Substitutions in a minibinder against a bacterial DUF3368 domain-containing protein

Target sequence: MIIISDTSPLCYLILIDCIDILPQLYGNVIITEAVYQELQAEATPEIVKKWIKNPPNWLIIETINDLSDTELDKLDQGEKEAIILAEEIKADLVILDDKIARNIANKRGLKIIGLLGILGNAAQNNLIDLSTKITELQQTSFFISPKLLNLVRKKFNLE

Starting binder, 69 residues: MRIRMTRENHEKMRAFLRSAIASGEDDDLIRDFLAILDAAADESGDEAEADEGDNDDFYMLSNFWLAAQ

Modelled complex:
């Protein structure tokens, strides 16, 4: 399985202390050089910067051969490179949360998953306590509407 | 955006959403989701394709719900 990740899903998984679900669900996860640099940026949370200083063996860093794609110019560089790499290596899955990036990736026939989907998959595989991780996620900058959260809780009988 | 799912998952997701209405969840959001699912064409028999347009909440729920099957 070839899976590529954008920056923000990795940041949130590190912040809520469950990044290790990725190798358990997917094996190796690929990031681009731009995503690798964004994880080390000055504005990136310190816990994330500490984590990426010693990247685990399952995190593969790849470079991009061709960046000429003007449709992607409105995206962050990490999102742009993730989509370009996914097309280049025919990735099975791309981890993306940004609405514009997801829409472009979907139009191009890429299969995508967001952070909530990853957490749903982890919960189904008994890797996490979903209620605990959603509570931790709500204490980050990640936004999920209260209406949607009620449906997520109902699916897993968390209320 | 278009979200592909099996006919079985399409029917299960509709049943889940109807159950949520019966238990008193937010009807407006659920009605929008059911409208998306009801508009999905099923000419292939085994799969349905829902066109969410730009409904971000439907994407997040379906992505979570399908991954949690």
């Amino acid at each position: 399985m070839i899976i590529i990740s954008d920056t923000s899903p990795l940041c949130y998984l590190i912040l809520i202390d469950c990044i290790d679900i990725l190798p358990q669900l997917y094996g190796n996860v690929i990031i681009t050089e731009a995503v690798y640099q964004e994880l080390q940026a000055e504005a990136t949370p310190e816990i994330v910067k500490k984590w990426i200083k010693n990247p685990p063996n399952w995190l593969i860093i790849e470079t991009i051969n061709d960046l000429s794609d003007t449709e992607l110019d409105k995206l962050d560089q990490g999102e742009k490179e993730a989509i370009i790499l996914a097309e280049e290596i025919k990735a099975d899955l791309v981890i993306l949360d940004d609405k514009i990036a997801r829409n472009i990736a979907n139009k191009r026939g890429l299969k995508i998953i967001g952070l909530l989907g990853i957490l749903g998959n982890a919960a189904q595989n008994n890797l996490i306590d979903l209620s605990t991780k959603i509570t931790e996620l709500q204490q980050t900058s990640f936004f999920i509407s209260p209406k949607l959260l009620n449906l997520v809780r109902k699916k897993f009988n968390l209320e | 955006m278009r979200i592909r799912m099996t006919r079985e998952n399409h029917e299960k997701m509709r049943a889940f959403l109807r159950s949520a209405i019966a238990s008193g969840e937010d009807d407006d959001l659920i009605r929008d989701f059911l409208a998306i699912l009801d508009a999905a064409a099923d000419e292939s028999g085994d799969e349905a394709e829902a066109d969410e347009g730009d409904n971000d909440d439907f994407y997040m729920l379906s992505n979570f719900w399908l991954a949690a099957q």

The site on the DUF3368 protein is largely helical. Target Leu116, Leu130, Phe142, Leu148, Leu151, Val152 and Phe156 form a hydrophobic surface beside Gly117 and Gly120, while Lys99, Arg102 and Asn106 make a polar flank. The binder lays its third helix across both regions. Its first two helices meet the target between Lys147 and Lys155, and its first strand reaches Asn106. All structures and binding effects here are computed, not measured.

The first variant combines Tyr59Phe and Phe64Asn, and predicted binding goes down relative to the start, which remains the current lead. In the third helix, binder Tyr59 rests against target Arg102 and binder Phe64 sits among target Leu116, Leu130, Val152 and Phe156. The variant cannot be placed reliably. A polar amide probably suits that hydrophobic pocket poorly, although the lost tyrosine hydroxyl may also matter.

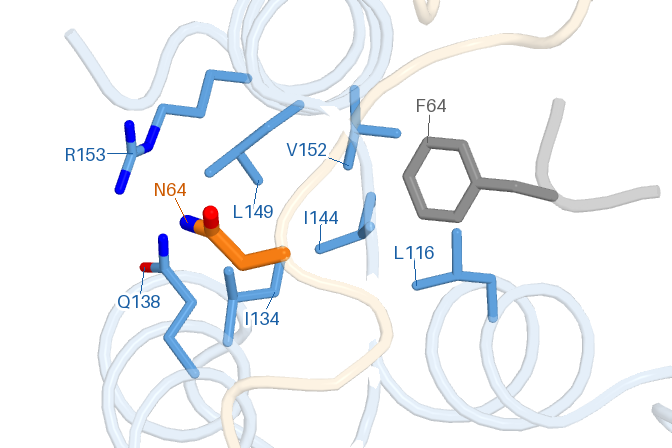
Phe64Asn overlaid on the earlier pose near target Leu116 and Val152, with the old side chain gray, the new one orange and target residues blue. Dashes in these pictures mark polar contacts in a single prediction; the text counts only contacts that most of the models share.

Here Ala68Arg is examined, and modelled binding is diminished. Binder Ala68, at the end of the third helix, touches target Gly120 and Phe156. No dependable pose emerges for arginine, whose charge is presumably unwelcome on this nonpolar patch. Alanine stays.

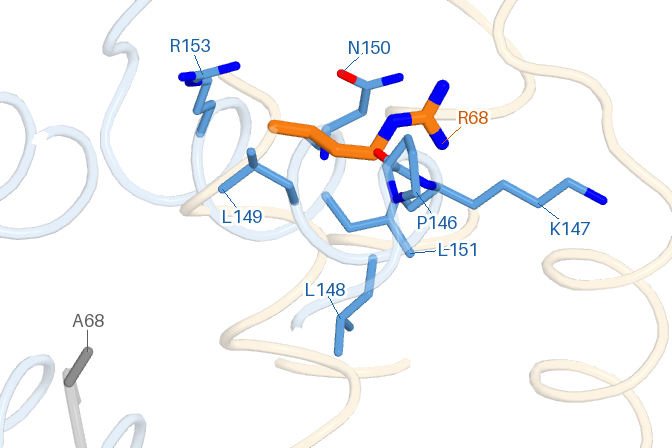
Ala68Arg overlaid on the earlier pose, with target Lys147, Leu148 and Leu151 drawn.

The predicted effect of Asp26Glu with Ala68Val is about neutral, and neither is kept. Binder loop position 26 makes no lasting target contact with either acid. Val68 retains target Gly120 and Phe156 and adds contact with Lys155 and a backbone hydrogen bond to Gln124, without evident benefit.

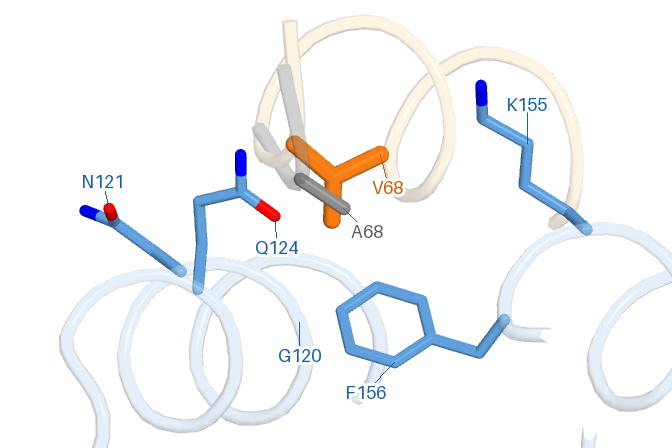
Ala68Val with target Gly120, Gln124, Lys155 and Phe156.

Note on Tyr59Lys: predicted binding goes down, so tyrosine stays. The ring that lies against target Arg102 gives way to a positively charged chain. Repulsion is a plausible cause, but the variant's placement is too uncertain to confirm it.

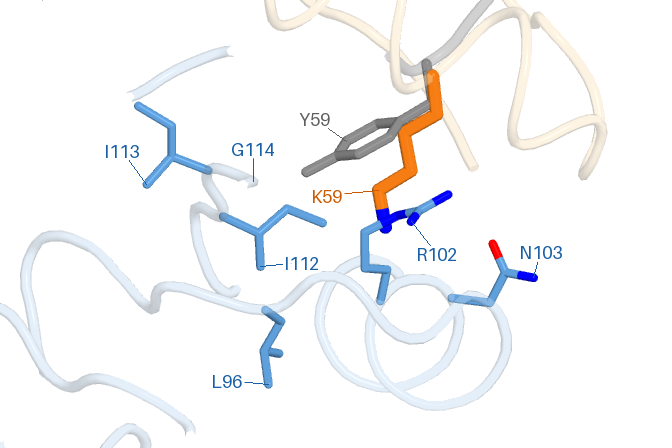
Tyr59Lys overlaid on the earlier pose near target Leu96, Arg102 and Ile112.

Here Ala68Met is examined. Computed binding is greatly enhanced, and this variant becomes the current lead. Methionine keeps target Gly120 and Phe156 and reaches Leu130. A long, flexible, uncharged chain seems to fill space that alanine and valine cannot reach and arginine does not suit. Elsewhere, binder Glu25 gains a salt bridge to target Lys154 as binder Phe16 and Ala20 leave that lysine.

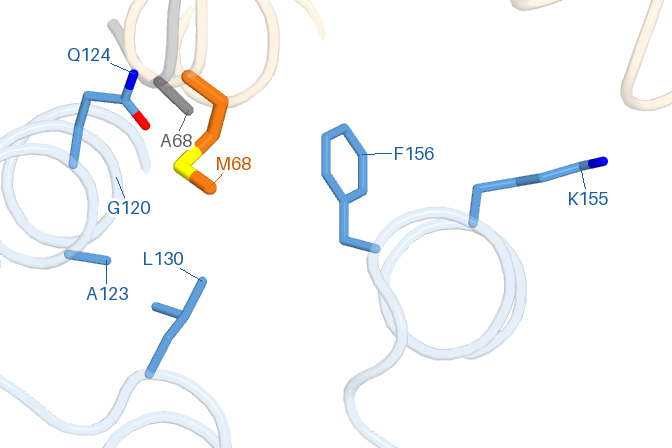
Ala68Met with target Gly120, Ala123, Leu130 and Phe156.

The effect of Asp27Glu with Tyr59His, judged against the current lead, is a large reduction in predicted binding, and both are dropped. Binder Asp27, in a loop, only grazes target Lys147. Binder Tyr59, by contrast, lies against target Arg102, Ile112 and Gly114 and hydrogen bonds to the backbone of Leu96 and Gly114. The variant yields no trustworthy pose, but the shorter histidine is the likelier culprit.

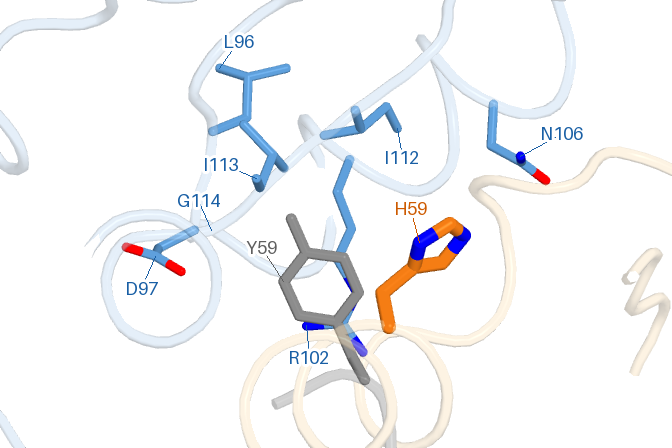
Tyr59His overlaid on the earlier pose near target Leu96, Arg102, Ile112 and Gly114.

Note on Glu52Ala with Phe64Leu: predicted binding goes up, and both enter the current lead. Ala52, in the binder's second strand, gives up a salt bridge to target Arg102. Leu64 keeps target Leu130, Val152 and Phe156 but releases Leu116 and Gly120. Binder Met60 now reaches target Leu116, and binder Leu61 meets target Phe156. The smaller leucine may let the helix settle more comfortably, though the two substitutions cannot be credited separately.

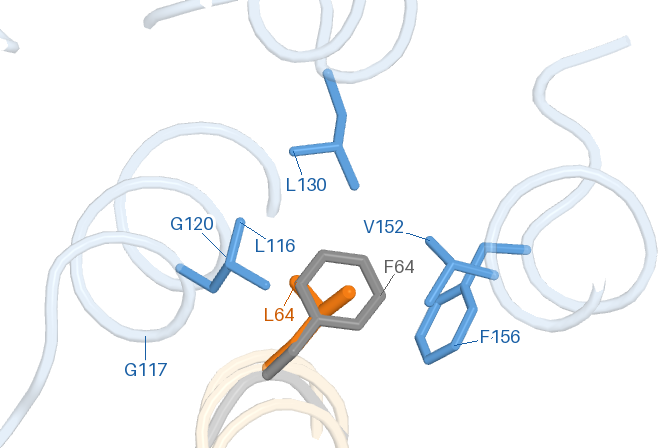
Phe64Leu with target Leu116, Leu130, Val152 and Phe156.

Here Leu64Ala is examined. Modelled binding is sharply diminished, and leucine stays. Alanine touches only target Leu116, losing Leu130, Val152 and Phe156, and the backbone of binder Met68 loses a hydrogen bond to target Gln124. A methyl group is apparently too small for the pocket that leucine or phenylalanine fills.

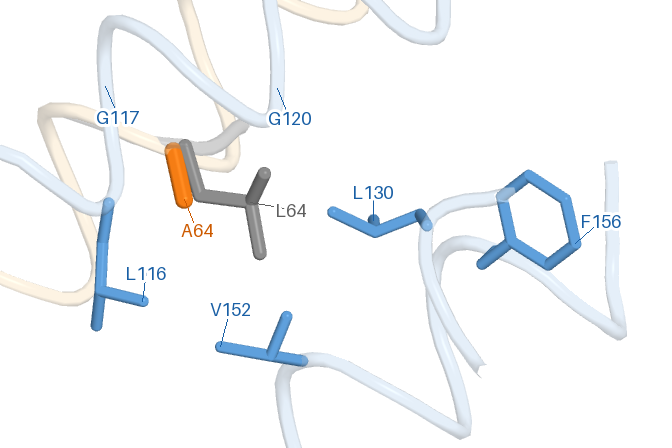
Leu64Ala with target Leu116, Leu130, Val152 and Phe156.

The predicted effect of Asp56Glu with Gln69Leu is a reduction in binding, so neither is kept. Either acid at binder position 56, in the third helix, forms a salt bridge with target Arg102. The binder's terminal Gln69 brushes target Gln124, while leucine finds no regular partner. Binder Met68 loses its backbone bond to Gln124 and binder Ala20 leaves target Lys155, but these small changes do not clearly explain the result.

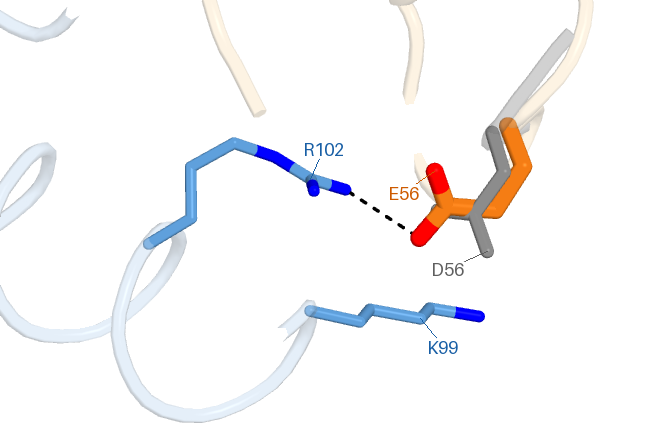
Asp56Glu with target Lys99 and Arg102.

Note on Trp65Ile: computed binding goes down steeply, and tryptophan stays. In the third helix, the indole rests on target Phe156, which isoleucine hardly reaches. Binder Leu61, Leu64 and Ala67 also lose target Phe156, Leu130 and Gly117, respectively. The large ring may help seat this whole stretch of helix.

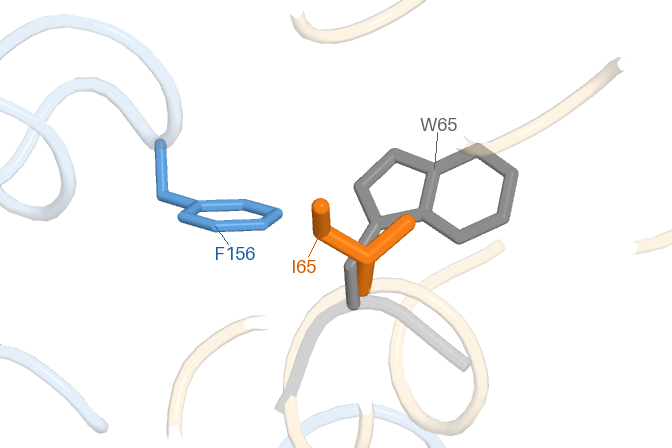
Trp65Ile with target Phe156.

Here Met1His is examined. Predicted binding is essentially unaffected, and the current lead stands. In the first strand, methionine lies against target Arg102, Asn106 and Ile112. Histidine loses Arg102 but hydrogen bonds to Asn106 and, through its backbone, to target Asn103. The polar gains seem roughly to balance the lost packing.

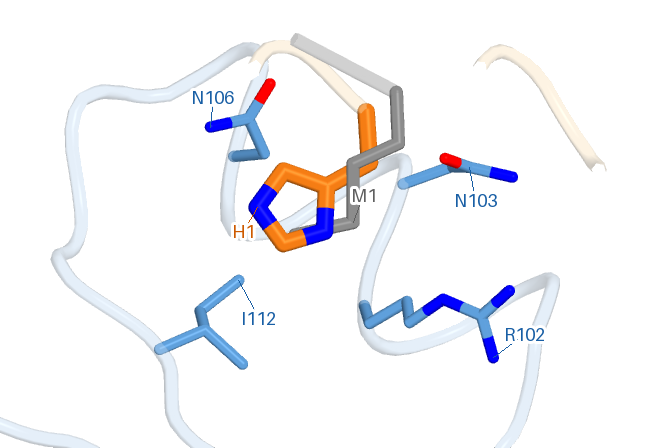
Met1His with target Arg102, Asn103, Asn106 and Ile112.

The effect of Asp27Thr with Leu61Phe on modelled binding is an improvement, and both join the current lead. Binder position 27 only skims target Lys147 either way. In the third helix, Phe61 keeps target Leu148 and trades Phe156 for Leu151. Binder Phe16 likewise moves from target Phe156 to Leu151 and Lys154, and binder Trp65 also leaves Phe156. Aromatic packing around Leu151 plausibly helps, although a contribution from threonine cannot be excluded.

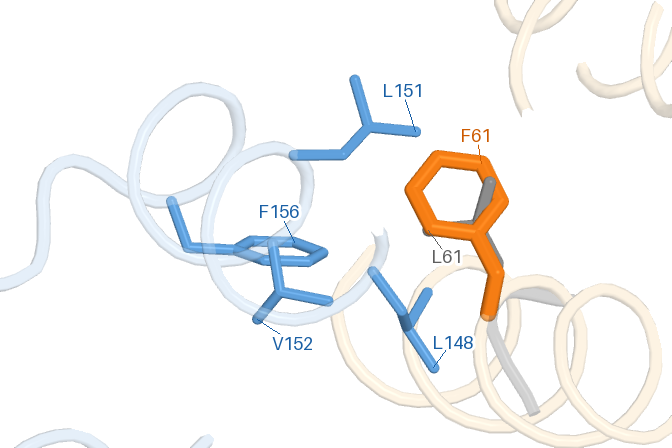
Leu61Phe with target Leu148, Leu151, Val152 and Phe156.

Note on Ser23His with Asp28Glu: predicted binding stays about level, and neither is kept. Binder Ser23, in the first helix, has a marginal contact with target Lys154 that histidine lacks. Position 28, in the second helix, holds no target residue with either acid. Both appear peripheral.

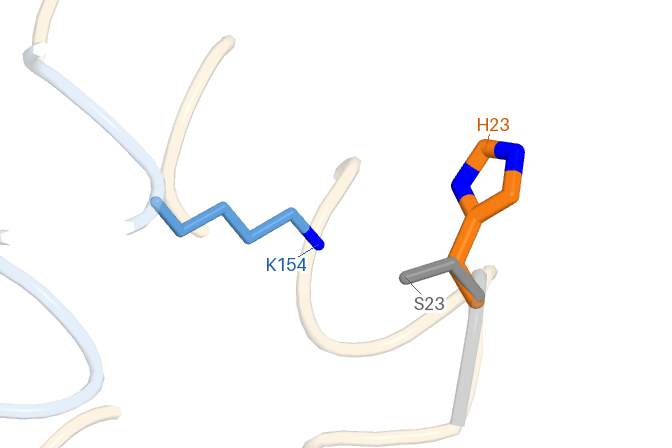
Ser23His with target Lys154.

Here Ile30Leu and Trp65Lys are examined together. Computed binding is greatly diminished, and both are dropped. In the current lead, Ile30 of the second helix touches target Leu151, and binder Trp65 lies along target Lys155. The variant has no reliable pose. Placing lysine beside lysine while removing the ring is the probable cause, in keeping with the cost of Trp65Ile, but Leu30 may contribute.

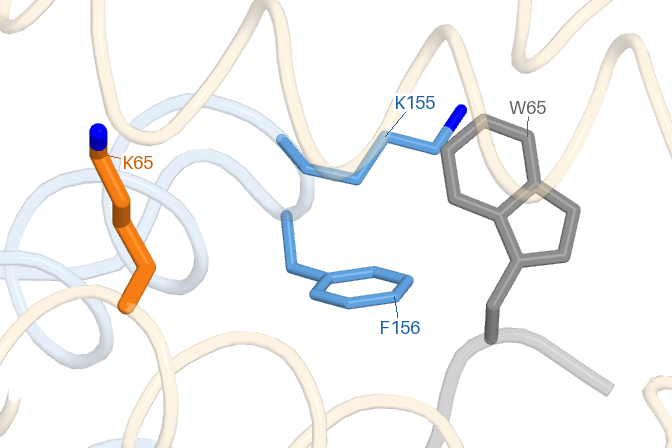
Trp65Lys overlaid on the earlier pose near target Lys155 and Phe156.

The predicted effect of Phe16Trp with Phe33Ser is a large reduction in binding, and the current lead stands. In the first helix, Trp16 meets target Leu151, Lys154 and Lys155, as phenylalanine does. In the second, Ser33 gives up the contacts with target Leu148 and Leu151, and binder Leu17 also loses Leu151. Uncovering these leucines probably matters most, though the bulkier tryptophan could disturb its neighbours.

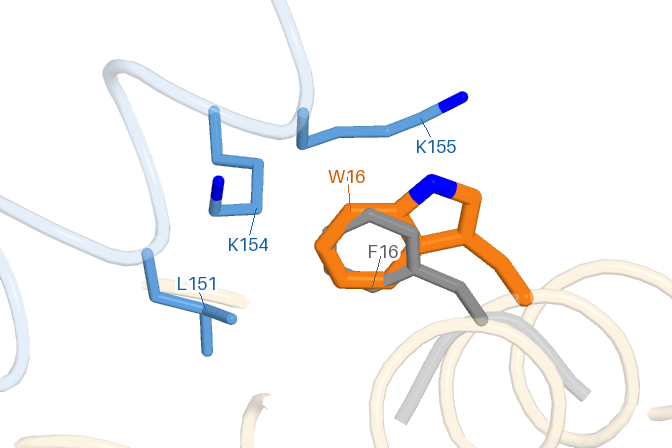
Phe16Trp with target Leu151, Lys154 and Lys155.

Note on Phe33Trp with Tyr59His: modelled binding goes down sharply, and neither is kept. Trp33 holds target Leu151 but loses Leu148. His59 touches and hydrogen bonds to target Arg102, yet loses Ile112 and both bonds to the backbone of Leu96 and Gly114. Both variants carrying His59 fare very poorly, suggesting that tyrosine's reach matters, although neither isolates that substitution.

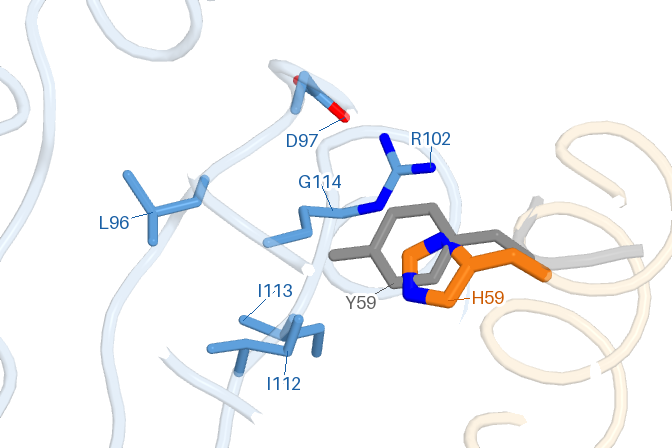
Tyr59His with target Leu96, Arg102, Ile112 and Gly114.

Here Leu29Arg and Phe61Leu are examined. Predicted binding is strongly diminished, and both are dropped. Binder Leu29, in the second helix, rests on target Lys147 and Leu148. Arginine loses Leu148 and brings a positive charge close to Lys147. Position 61 returns from target Leu151 to Phe156, and binder Phe16 and Leu17 also leave Leu151. Repulsion and poorer packing may both contribute.

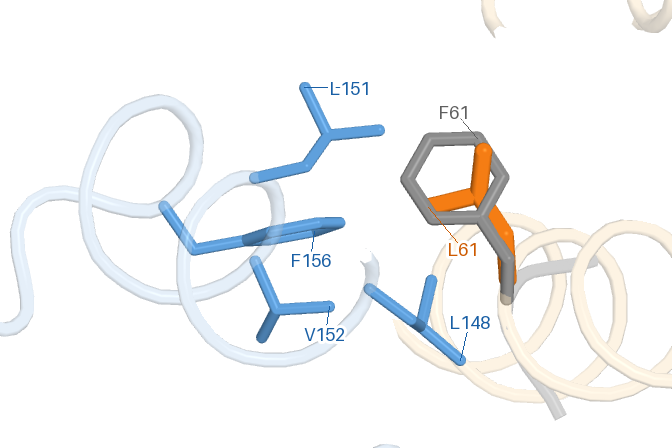
Phe61Leu with target Leu148, Leu151, Val152 and Phe156.

The effect of Asn63Ser with Leu64Ala on computed binding is a large reduction, so neither is kept. Binder Asn63, in the third helix, hydrogen bonds to the backbone of target Gly114, whereas serine touches target Gly120 and bonds to Gln124. Ala64 retains target Leu130 and Phe156 but loses Val152. The binder shifts, and its Met1 leaves target Arg102, Asn103 and Asn106. Leu64Ala is already very costly alone, so serine's share is unclear.

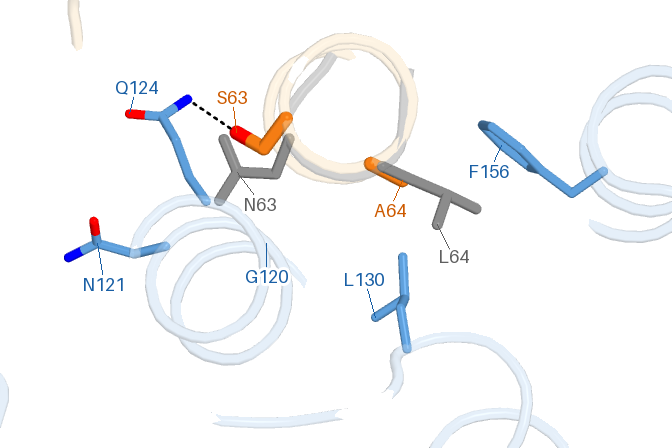
Asn63Ser and Leu64Ala, with the earlier binder overlaid on the new pose, near target Gly120, Gln124, Leu130 and Phe156.

The best design overall carries Asp27Thr, Glu52Ala, Leu61Phe, Phe64Leu and Ala68Met. It is predicted to bind far better than the start, with a confidently modelled interface.

Final binder: MRIRMTRENHEKMRAFLRSAIASGEDTDLIRDFLAILDAAADESGDEAEADAGDNDDFYMFSNLWLAMQ

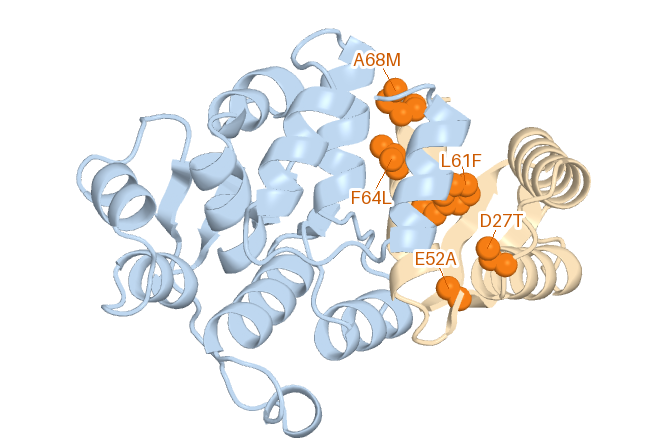
The final complex, with the target pale blue, the binder pale orange and side chains that differ from the start as orange spheres.

The predictions favor a third helix that fills the target's hydrophobic surface with well-sized nonpolar side chains. Binder Met68, the clearest single gain, and Leu64 cover target Leu130 and Phe156, while binder Met60 covers target Leu116, Phe142 and Leu148. Binder Phe61 joins Phe16, Leu29, Ile30 and Phe33 around the target's Leu148 and Leu151, and the large ring of binder Trp65 lies along target Lys155.

On the polar flank, they favor tyrosine at binder position 59, which combines packing with hydrogen bonds to the target backbone. The best design also keeps Asn63 bonded to target Gly114, and binder Asp56 paired with target Lys99 and Arg102. Binder positions 1, 23, 26 and 28 tolerate the substitutions tried. The predictions argue against small or polar residues at 64 and probably 33, against losing the tyrosine at 59 or the tryptophan at 65, and against positive charge at 59 and 68, and probably at 29 and 65, where it would face basic or nonpolar target residues.